The target is thiopurine S-methyltransferase from Flavobacteriaceae.

Target sequence: MFDKEFWEKKYANSEAQWNAGSITTPIQQYIDQLTKKDLAILVPGIGHGHELMYLYENDFTNISGLDFTIVGALEAYGLMNNFPYGDVILEDFFEHEGQYDLIIEQTFFCSLPINKRSDYVEKMHDLLKPGGKLVGVLFDCYFNQETPPFGGNKEEYLELFKEKFNIQVLETAHNSIKPRAGRELFFIINKQHD

Starting nanobody binder, numbered sequentially along its chain: QWQLVESGGGLVQAGGSLRLSCTASGFTFRILFTGWYRQTAGNEREWVAFITIDGEANYADSVKGRFTISRDNAKNTVYLQMNSLKPEDTAVYYCATRTLGPDGRVSQEPYWGQGTPVTVSS

Computed backbone of the complex, before any changes:
Amino acid sequence: MFDKEFWEKKYANSEAQWNAGSITTPIQQYIDQLTKKDLAILVPGIGHGHELMYLYENDFTNISGLDFTIVGALEAYGLMNNFPYGDVILEDFFEHEGQYDLIIEQTFFCSLPINKRSDYVEKMHDLLKPGGKLVGVLFDCYFNQETPPFGGNKEEYLELFKEKFNIQVLETAHNSIKPRAGRELFFIINKQHD
Amino acid sequence: QWQLVESGGGLVQAGGSLRLSCTASGFTFRILFTGWYRQTAGNEREWVAFITIDGEANYADSVKGRFTISRDNAKNTVYLQMNSLKPEDTAVYYCATRTLGPDGRVSQEPYWGQGTPVTVSS
């Protein structure tokens, strides 16, 4: 089980090397085309806070970041960049309640035990308003290890999401940052309108 | 009314040690973590170390191995033991904390102490 204590130790020991040092280019490009700044947006597993900070810097006014904890690197980063700590909720993702227009996924899915992936799909469906979207990146590779990150492939993700979601986009990310180039799928999936 | 009070600063020769203290009182919400920061004239405030309520410590690279943060829950006090001090450690040292509100949200603004000056002579 990868709980709060596990992730605190992993960040404290600098073992979260798979975490990107910035918002990824596919997600940045998706956010850049959004014109409605009051969308209810959730960013689960904020880690070092890059996605939440990018939304804040681009005048999104209804954002929520969700994590178990705040790491020391985030505190140093936040002091230097006026980070929106007030938009951070410290809570277990699976206990969280809310209704969002958009959920941004980067490196949270891959941090979960594989046996929690169905629960993730159910929870994401519950957290989205009708017509709401889950947008993000997923690894298109296997790491063959017993601790996060965990990967997968396109067919596997299609099977996982297709029952609950309309899959609008699931394709190789062409604008990934260098460490992830060719190893990521960009995706957009939505909850049906009522 | 909440207070954060630093003490233990002063003048010390290079290679020496100081122990800073930060005592918190009067907070109505749960304190999440307490950090130490330092500031030299003309520069931005720099993070030094922090400790969570559970006792997990983190350090800036510039002080790892020389500084140790710890806490005494009975006294509501956080300590920064500074060993092998260098002239570059000369700064005003501030403690700061953030709180967790009843809605699960982190306080946007940190709560700062008044600062305690540290001078390391060569």

All structures and binding effects here are predicted by computation, not measured in a laboratory.

## Candidate 1

Problem: Binder Phe33, in CDR1, has no stable target contact, while Gly104, in CDR3, forms a backbone-to-backbone hydrogen bond with target Leu90. What follows from mutating Phe33 to Val and Gly104 to Arg?

Solution: A large predicted gain makes this the working design. The binder shifts, and Val33 meets target Leu74 and Leu79. Arg104 keeps the backbone bond, adds a side-chain hydrogen bond to the target's Leu90 backbone, and lies against Leu90 and Glu91. Binder Tyr37 also gains contact with target Leu79 and Met80. Either the hydrophobic packing or the added bonding could help, so neither mutation earns sole credit.

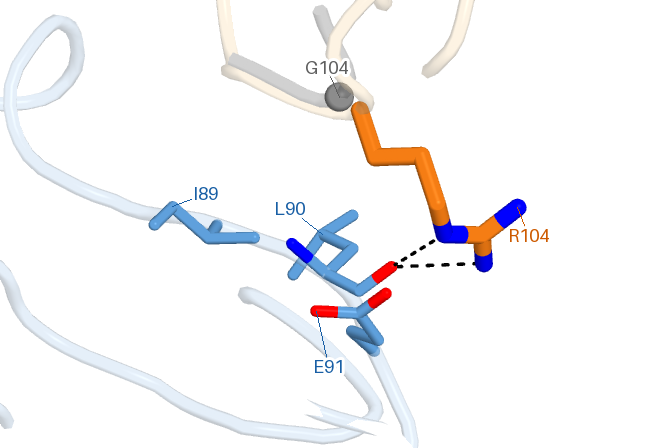
Gly104 to Arg near target Ile89, Leu90 and Glu91, with the old residue gray, the new orange and the target's blue. Each close-up shows one of several predicted models, with close polar atoms joined by dashes; only those that persist from model to model count as bonds in the text.

## Candidate 2

Problem: Binder Leu100, in CDR3, rests against target Leu90. How does Leu100 to Val fare?

Solution: It ranks far worse and is dropped. Val100 has no lasting target contact, and the binder shifts, losing the salt bridge from its Asp54 to target Lys4. Valine is probably too short to reach target Leu90.

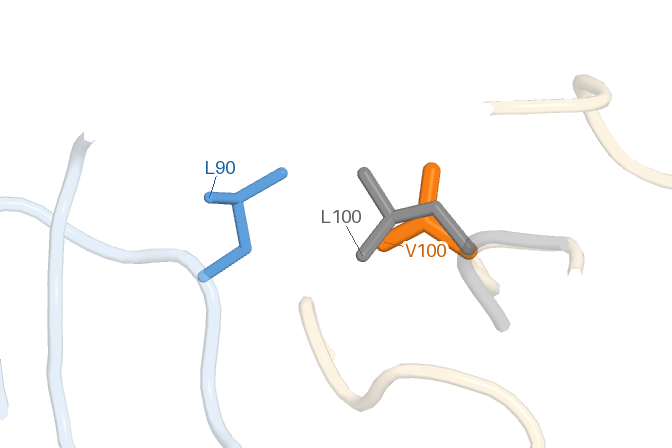
Leu100 to Val beside target Leu90.

## Candidate 3

Problem: Binder Thr97, in CDR3, grazes target Leu79, and Arg104 engages target Leu90 and Glu91. What do Thr97 to Ala and Arg104 to Gly do?

Solution: They are expected to reduce affinity sharply and are discarded. Ala97 loses touch with the target, and Gly104 keeps only the backbone-to-backbone bond. Losing arginine's side chain is a plausible cause, though the alanine may contribute.

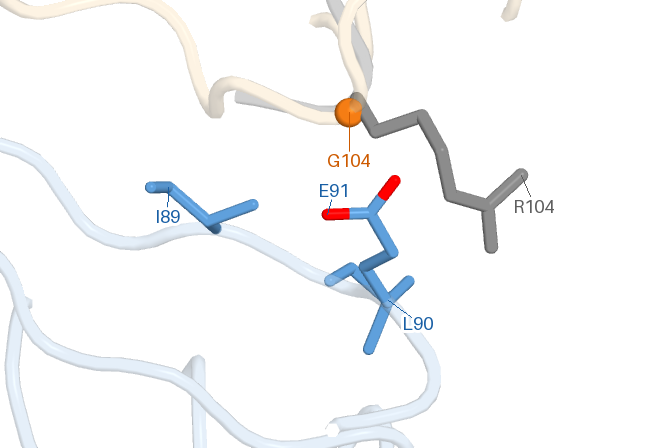
Arg104 to Gly near target Ile89, Leu90 and Glu91.

## Candidate 4

Problem: Binder Pro110, in CDR3, touches target Asn81, while Arg104 bonds to target Leu90. What if Pro110 to Leu accompanies Arg104 to Gly?

Solution: The predicted loss is large, so the working design stands. No reliable binding arrangement emerges, leaving no contacts to explain the result or separate the mutations.

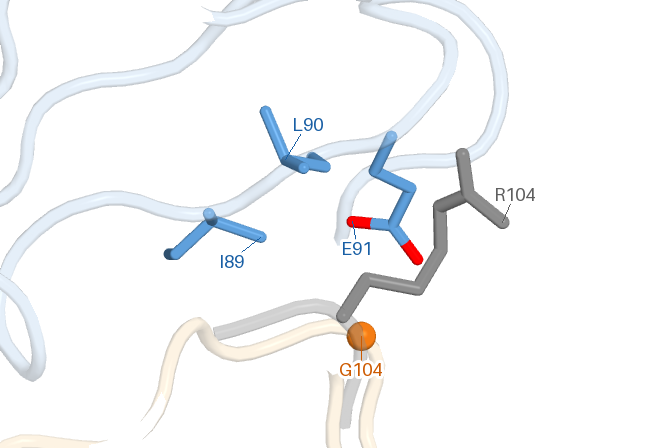
Arg104 to Gly, with target Ile89, Leu90 and Glu91.

## Candidate 5

Problem: Binder Asn58, in CDR2, hydrogen-bonds to target Glu75 and the Ala12 backbone. How does Asn58 to Val fare alongside Arg104 to Gly, at the contact with target Leu90 and Glu91?

Solution: The pair is predicted to be very harmful and is not kept. Val58 makes no stable contact, and Gly104 retains just its backbone bond. Both mutations remove hydrogen-bonding side chains, so either may be responsible.

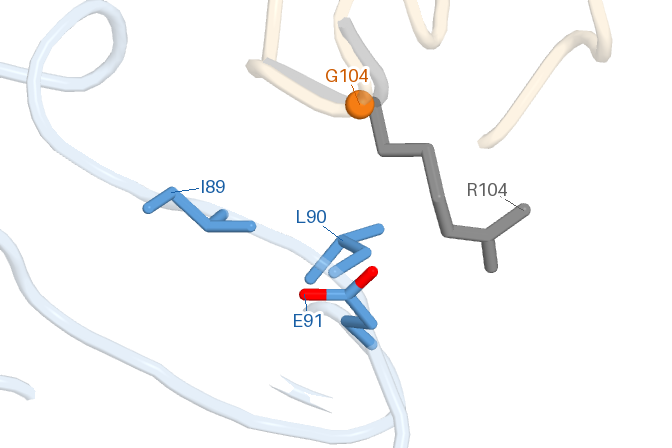
Target Ile89, Leu90 and Glu91 around the binder's Arg104 to Gly mutation.

## Candidate 6

Problem: Binder Phe50, in CDR2, sits against target Val71 and Leu74. What is expected of Phe50 to Trp?

Solution: It is expected to enhance affinity and joins the working design. Trp50 contacts target Leu74 and Glu75. Its broader ring probably covers this helix better, outweighing contacts lost elsewhere, including binder Asn58's bond to target Ala12.

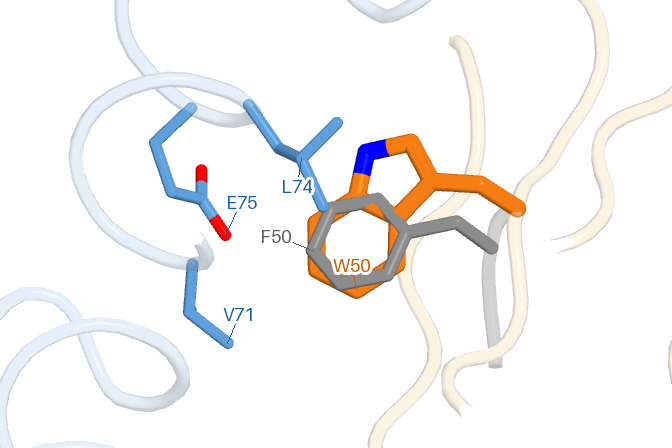
Phe50 to Trp beside target Val71, Leu74 and Glu75.

## Candidate 7

Problem: Binder Arg30, in CDR1, has no regular target partner, and Pro110 now brushes target Leu79. What comes of Arg30 to Pro with Pro110 to Leu?

Solution: This candidate ranks better and becomes the working design. Pro30 also lacks a partner, while Leu110 nestles against target Leu79 and Met80. Added hydrophobic contact is a likely reason, although Pro30 could help by stiffening its loop. The loss in candidate 4, which also carries Leu110, may therefore stem from its Gly104.

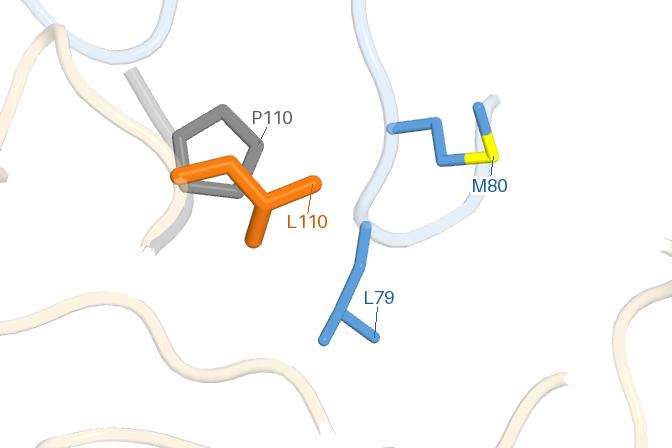
Pro110 to Leu beside target Leu79 and Met80.

## Candidate 8

Problem: Binder Gln108, in CDR3, lies against target Gly86 and hydrogen-bonds to its backbone. How does Gln108 to Tyr compare?

Solution: A large predicted loss rules it out. Tyr108 only skims target Phe83 and Pro84. The rigid ring apparently cannot reproduce the bond made by glutamine's flexible amide side chain.

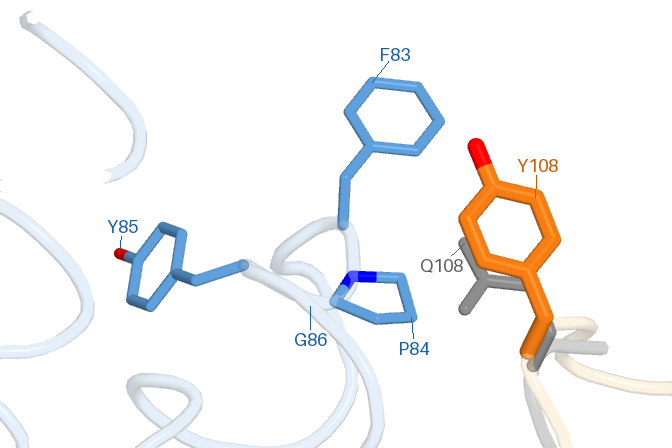
Gln108 to Tyr near target Phe83, Pro84, Tyr85 and Gly86.

## Candidate 9

Problem: Binder Asp54, in CDR2, forms a salt bridge with target Lys4 and touches the like-charged Glu8. Binder Val106, in CDR3, contacts target Tyr85, Val88 and Leu90, pairing backbones with Val88. What about Asp54 to Lys with Val106 to His?

Solution: The pair ranks far worse and is set aside. The binder cannot be placed reliably, so contacts offer no explanation. Lysine might repel target Lys4, or histidine might fit poorly in valine's hydrophobic niche.

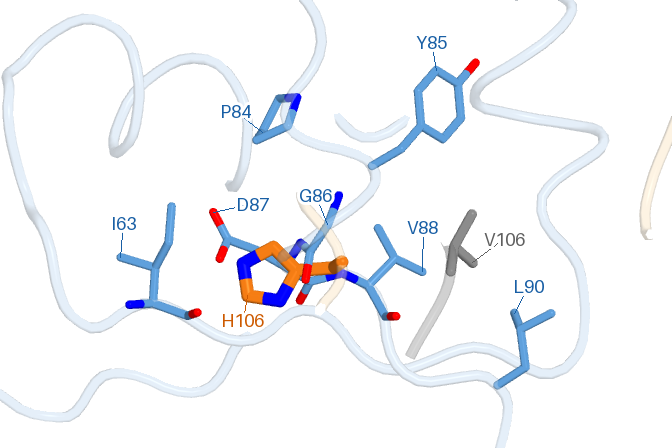
Val106 to His, overlaid on the earlier design's pose, near target residues including Tyr85, Val88 and Leu90.

## Candidate 10

Problem: Binder Arg104 bonds to target Leu90 through both backbone and side chain, and touches Glu91. What does Arg104 to Phe do alone?

Solution: Predicted affinity falls steeply, so arginine stays. Phe104 preserves the backbone pairing and the contact with target Glu91, but the side-chain bond disappears and the binder shifts. This suggests that bulk cannot replace arginine's long reach as a hydrogen-bond donor.

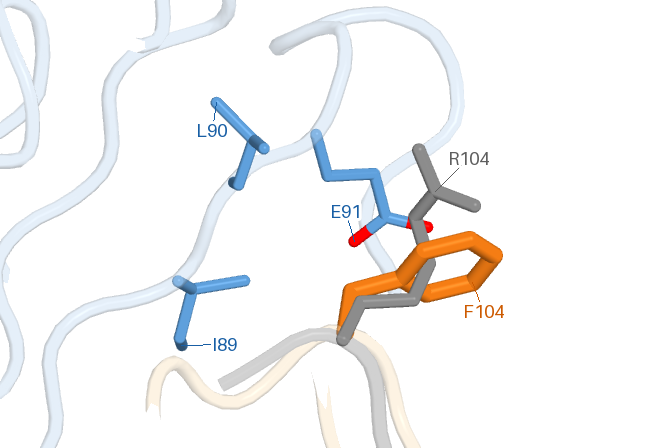
Arg104 to Phe near target Ile89, Leu90 and Glu91.

## Candidate 11

Problem: Binder Glu56, in CDR2, touches target Val71 and the like-charged Glu8, while Arg104 meets target Leu90 and Glu91. How do Glu56 to Ser and Arg104 to Thr rank?

Solution: They rank far worse, and neither is retained. Ser56 merely grazes target Val71, Thr104 keeps only the backbone bond, and the shifted binder loses Trp50's contacts with target Leu74 and Glu75. Any relief of charge repulsion seems outweighed by these losses.

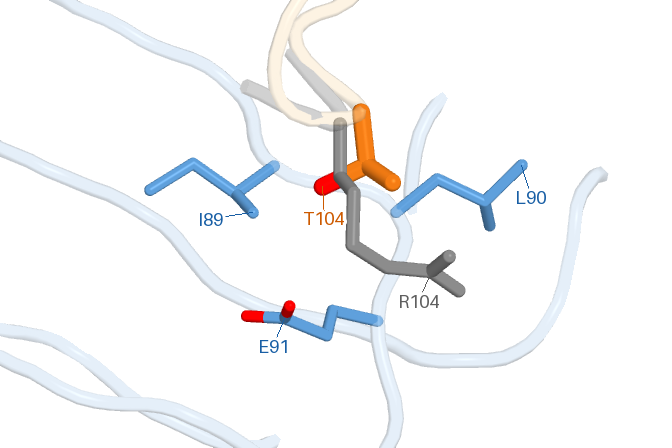
Arg104 to Thr near target Ile89, Leu90 and Glu91.

## Candidate 12

Problem: Next to binder Arg104, which contacts target Leu90 and Glu91, binder Arg105 hydrogen-bonds to target Ser64 and leans on Ile89. What results from Arg104 to Asp with Arg105 to Lys?

Solution: The result is a large predicted loss, and both arginines remain. Asp104 keeps the backbone pairing but puts negative charge beside target Glu91. Lys105 trades arginine's partners for a salt bridge with target Asp87, which apparently cannot offset the repulsion and lost bonds.

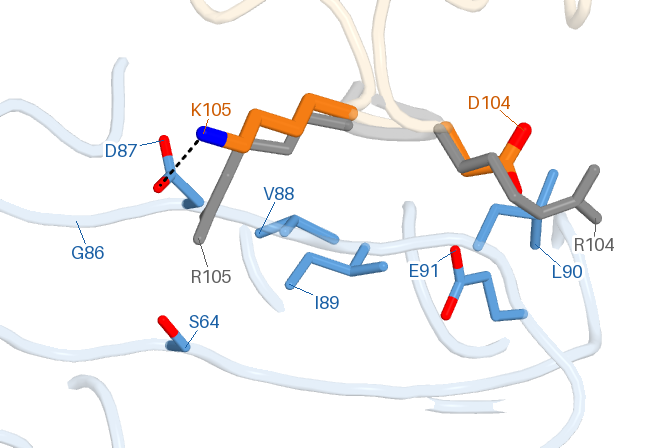
Arg104 to Asp and Arg105 to Lys, with target Ser64 and Gly86 through Glu91.

## Candidate 13

Problem: The same binder arginines span target Ser64 and Ile89 through Glu91. What happens with Arg104 to Val and Arg105 to Thr?

Solution: Affinity is expected to drop greatly, leaving the working design unchanged. Val104 has only the backbone bond, and Thr105 touches target Asp87 instead. These short, branched side chains probably cannot reach the arginines' partners.

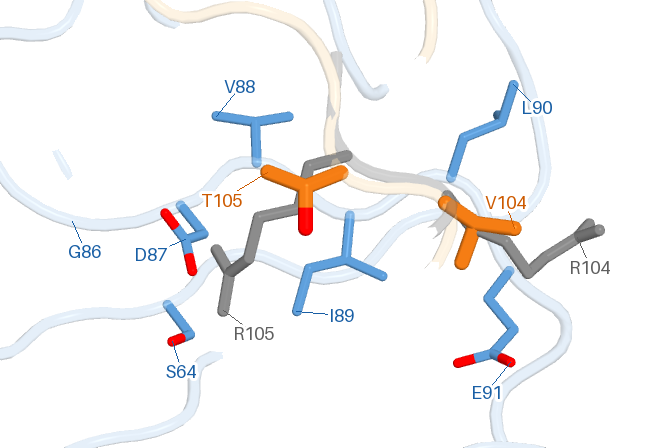
Arg104 to Val and Arg105 to Thr, with target Ser64 and Gly86 through Glu91.

## Candidate 14

Problem: Binder Asp103, in CDR3, brushes target Ile89, and Arg105 contacts target Ser64 and Ile89. What is the effect of Asp103 to Pro with Arg105 to Leu?

Solution: The pair is predicted to be strongly harmful and is dropped. Without a dependable model of the complex, the cause is uncertain. Proline could distort the loop, and leucine's side chain cannot hydrogen-bond to target Ser64.

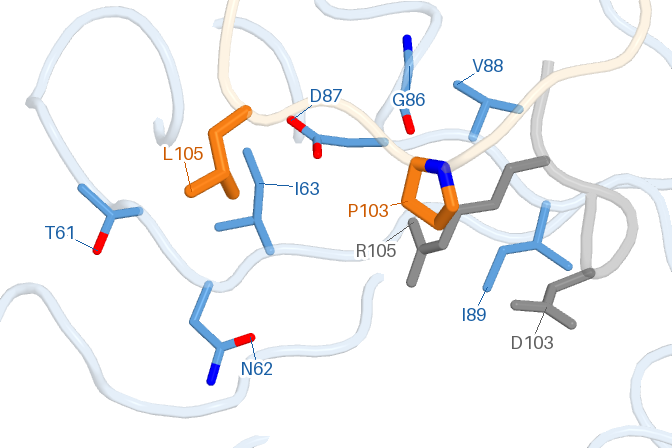
Asp103 to Pro and Arg105 to Leu, overlaid on the earlier design's pose, near target Thr61 through Ile63 and Gly86 through Ile89.

## Candidate 15

Problem: Binder Asp54 pairs with target Lys4, while Ser107, in CDR3, lightly touches target Tyr85 and Gly86. How do Asp54 to Gly and Ser107 to Gly fare?

Solution: They rank far worse and are discarded. Gly54 has no stable contact, Gly107 grazes target Tyr85, and binder Tyr37 and Leu110 lose target Met80. The missing salt bridge or looser loops could be responsible.

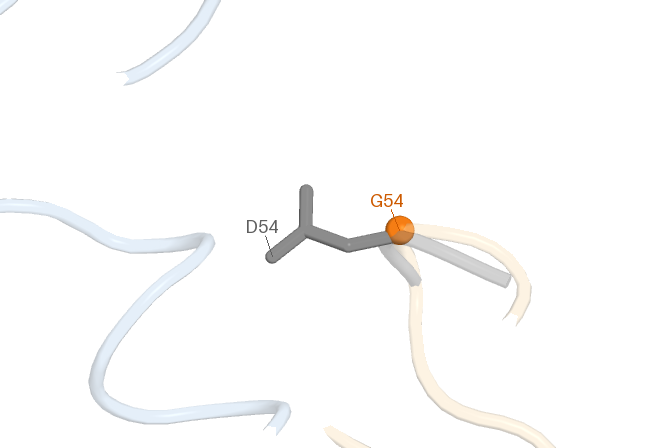
Asp54 to Gly, with the old binder overlaid on the new pose and no target residue near enough to draw.

## Candidate 16

Problem: Binder Trp50 now covers target Leu74, Glu75 and Leu79, and Arg104 meets target Leu90 and Glu91. What follows from Trp50 to Phe with Arg104 to Gly?

Solution: A large predicted loss follows, so the working design stands. Phe50 only skims target Leu74 and Glu75, and Gly104 hardly meets target Leu90. The smaller residues seem to loosen both the helix and strand contacts.

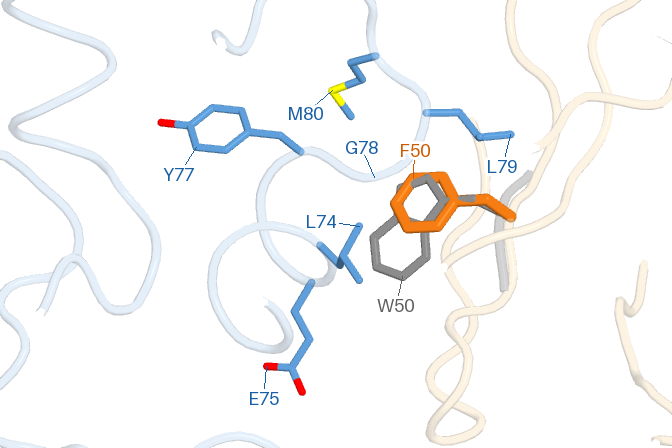
Trp50 to Phe, with the old binder overlaid on the new pose, near target Leu74, Glu75 and Tyr77 through Met80.

## Candidate 17

Problem: Binder Asp54 contacts target Lys4 and Glu8, while Asp103 grazes target Ile89. What do Asp54 to Gly and Asp103 to Ser do?

Solution: They are expected to reduce affinity substantially and are not kept. Gly54 loses its target partners, whereas Ser103 still grazes target Ile89. The lost salt bridge is the likelier cause, though it is not tested alone.

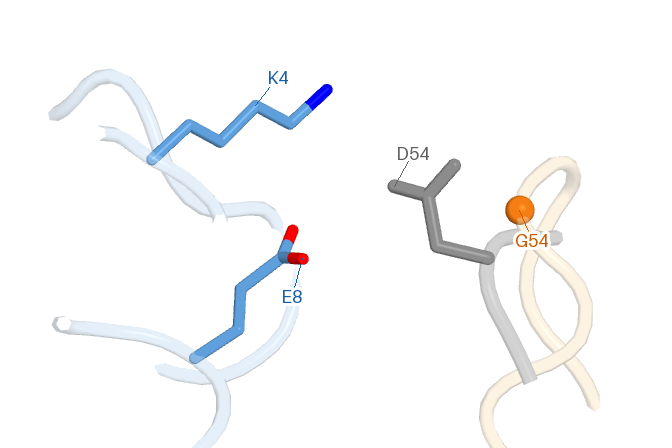
Asp54 to Gly near target Lys4 and Glu8.

## Candidate 18

Problem: Binder Leu32, in CDR1, lies against target Ile70 and Leu90, and Asp103 brushes target Ile89. How does Leu32 to Ile with Asp103 to Gly compare?

Solution: The pair is predicted to be harmless, ranking about the same, and is not adopted. Ile32 keeps target Ile70 but loses Leu90, while Gly103 still brushes target Ile89. Binder Val33 gains contact with target Ile70, perhaps compensating.

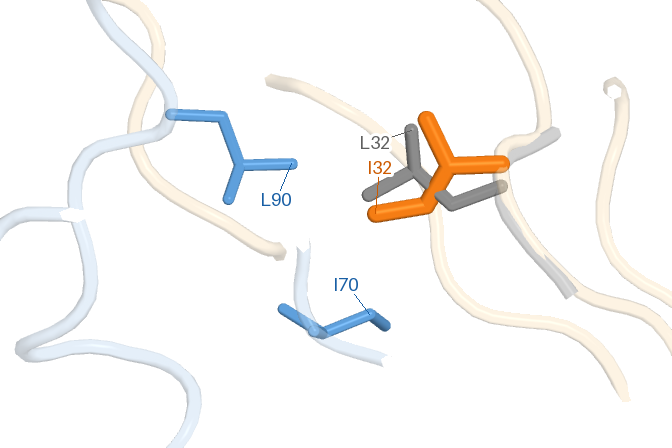
Leu32 to Ile beside target Ile70 and Leu90.

## The final design

The best design overall is candidate 7, which ranks far better than the start. It carries Arg30 to Pro, Phe33 to Val, Phe50 to Trp, Gly104 to Arg and Pro110 to Leu.

Final sequence: QWQLVESGGGLVQAGGSLRLSCTASGFTFPILVTGWYRQTAGNEREWVAWITIDGEANYADSVKGRFTISRDNAKNTVYLQMNSLKPEDTAVYYCATRTLGPDRRVSQELYWGQGTPVTVSS

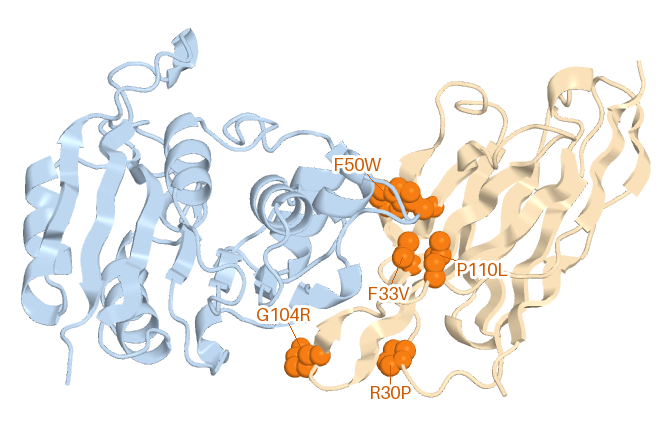
The final complex, with the target pale blue, the binder pale orange and side chains that differ from the start as orange spheres.

## What this target wants

The predictions favor a CDR3 that pairs backbones with the target strand at Val88 and Leu90. Along this stretch, the binder uses hydrophobic Leu100 and Val106 for packing, and long polar side chains for hydrogen bonds: Arg104 to target Leu90, Arg105 to target Ser64 and Gln108 to target Gly86.

They also favor hydrophobic cover for target Leu74, Leu79 and Met80, supplied by the binder's broad Trp50 ring, aliphatic Val33 and Leu110, and framework Tyr37 and Trp112. An acidic binder residue at 54 appears to suit target Lys4. Single mutations support the choices at binder positions 50, 100, 104 and 108, while the rest are inferred from paired mutations or contacts.

Binder positions 32 and 103 seem to tolerate some change. The predictions argue against shortening Leu100, putting tyrosine at 108 or replacing Arg104, and, less directly, against giving up Asp54, Arg105 or Val106.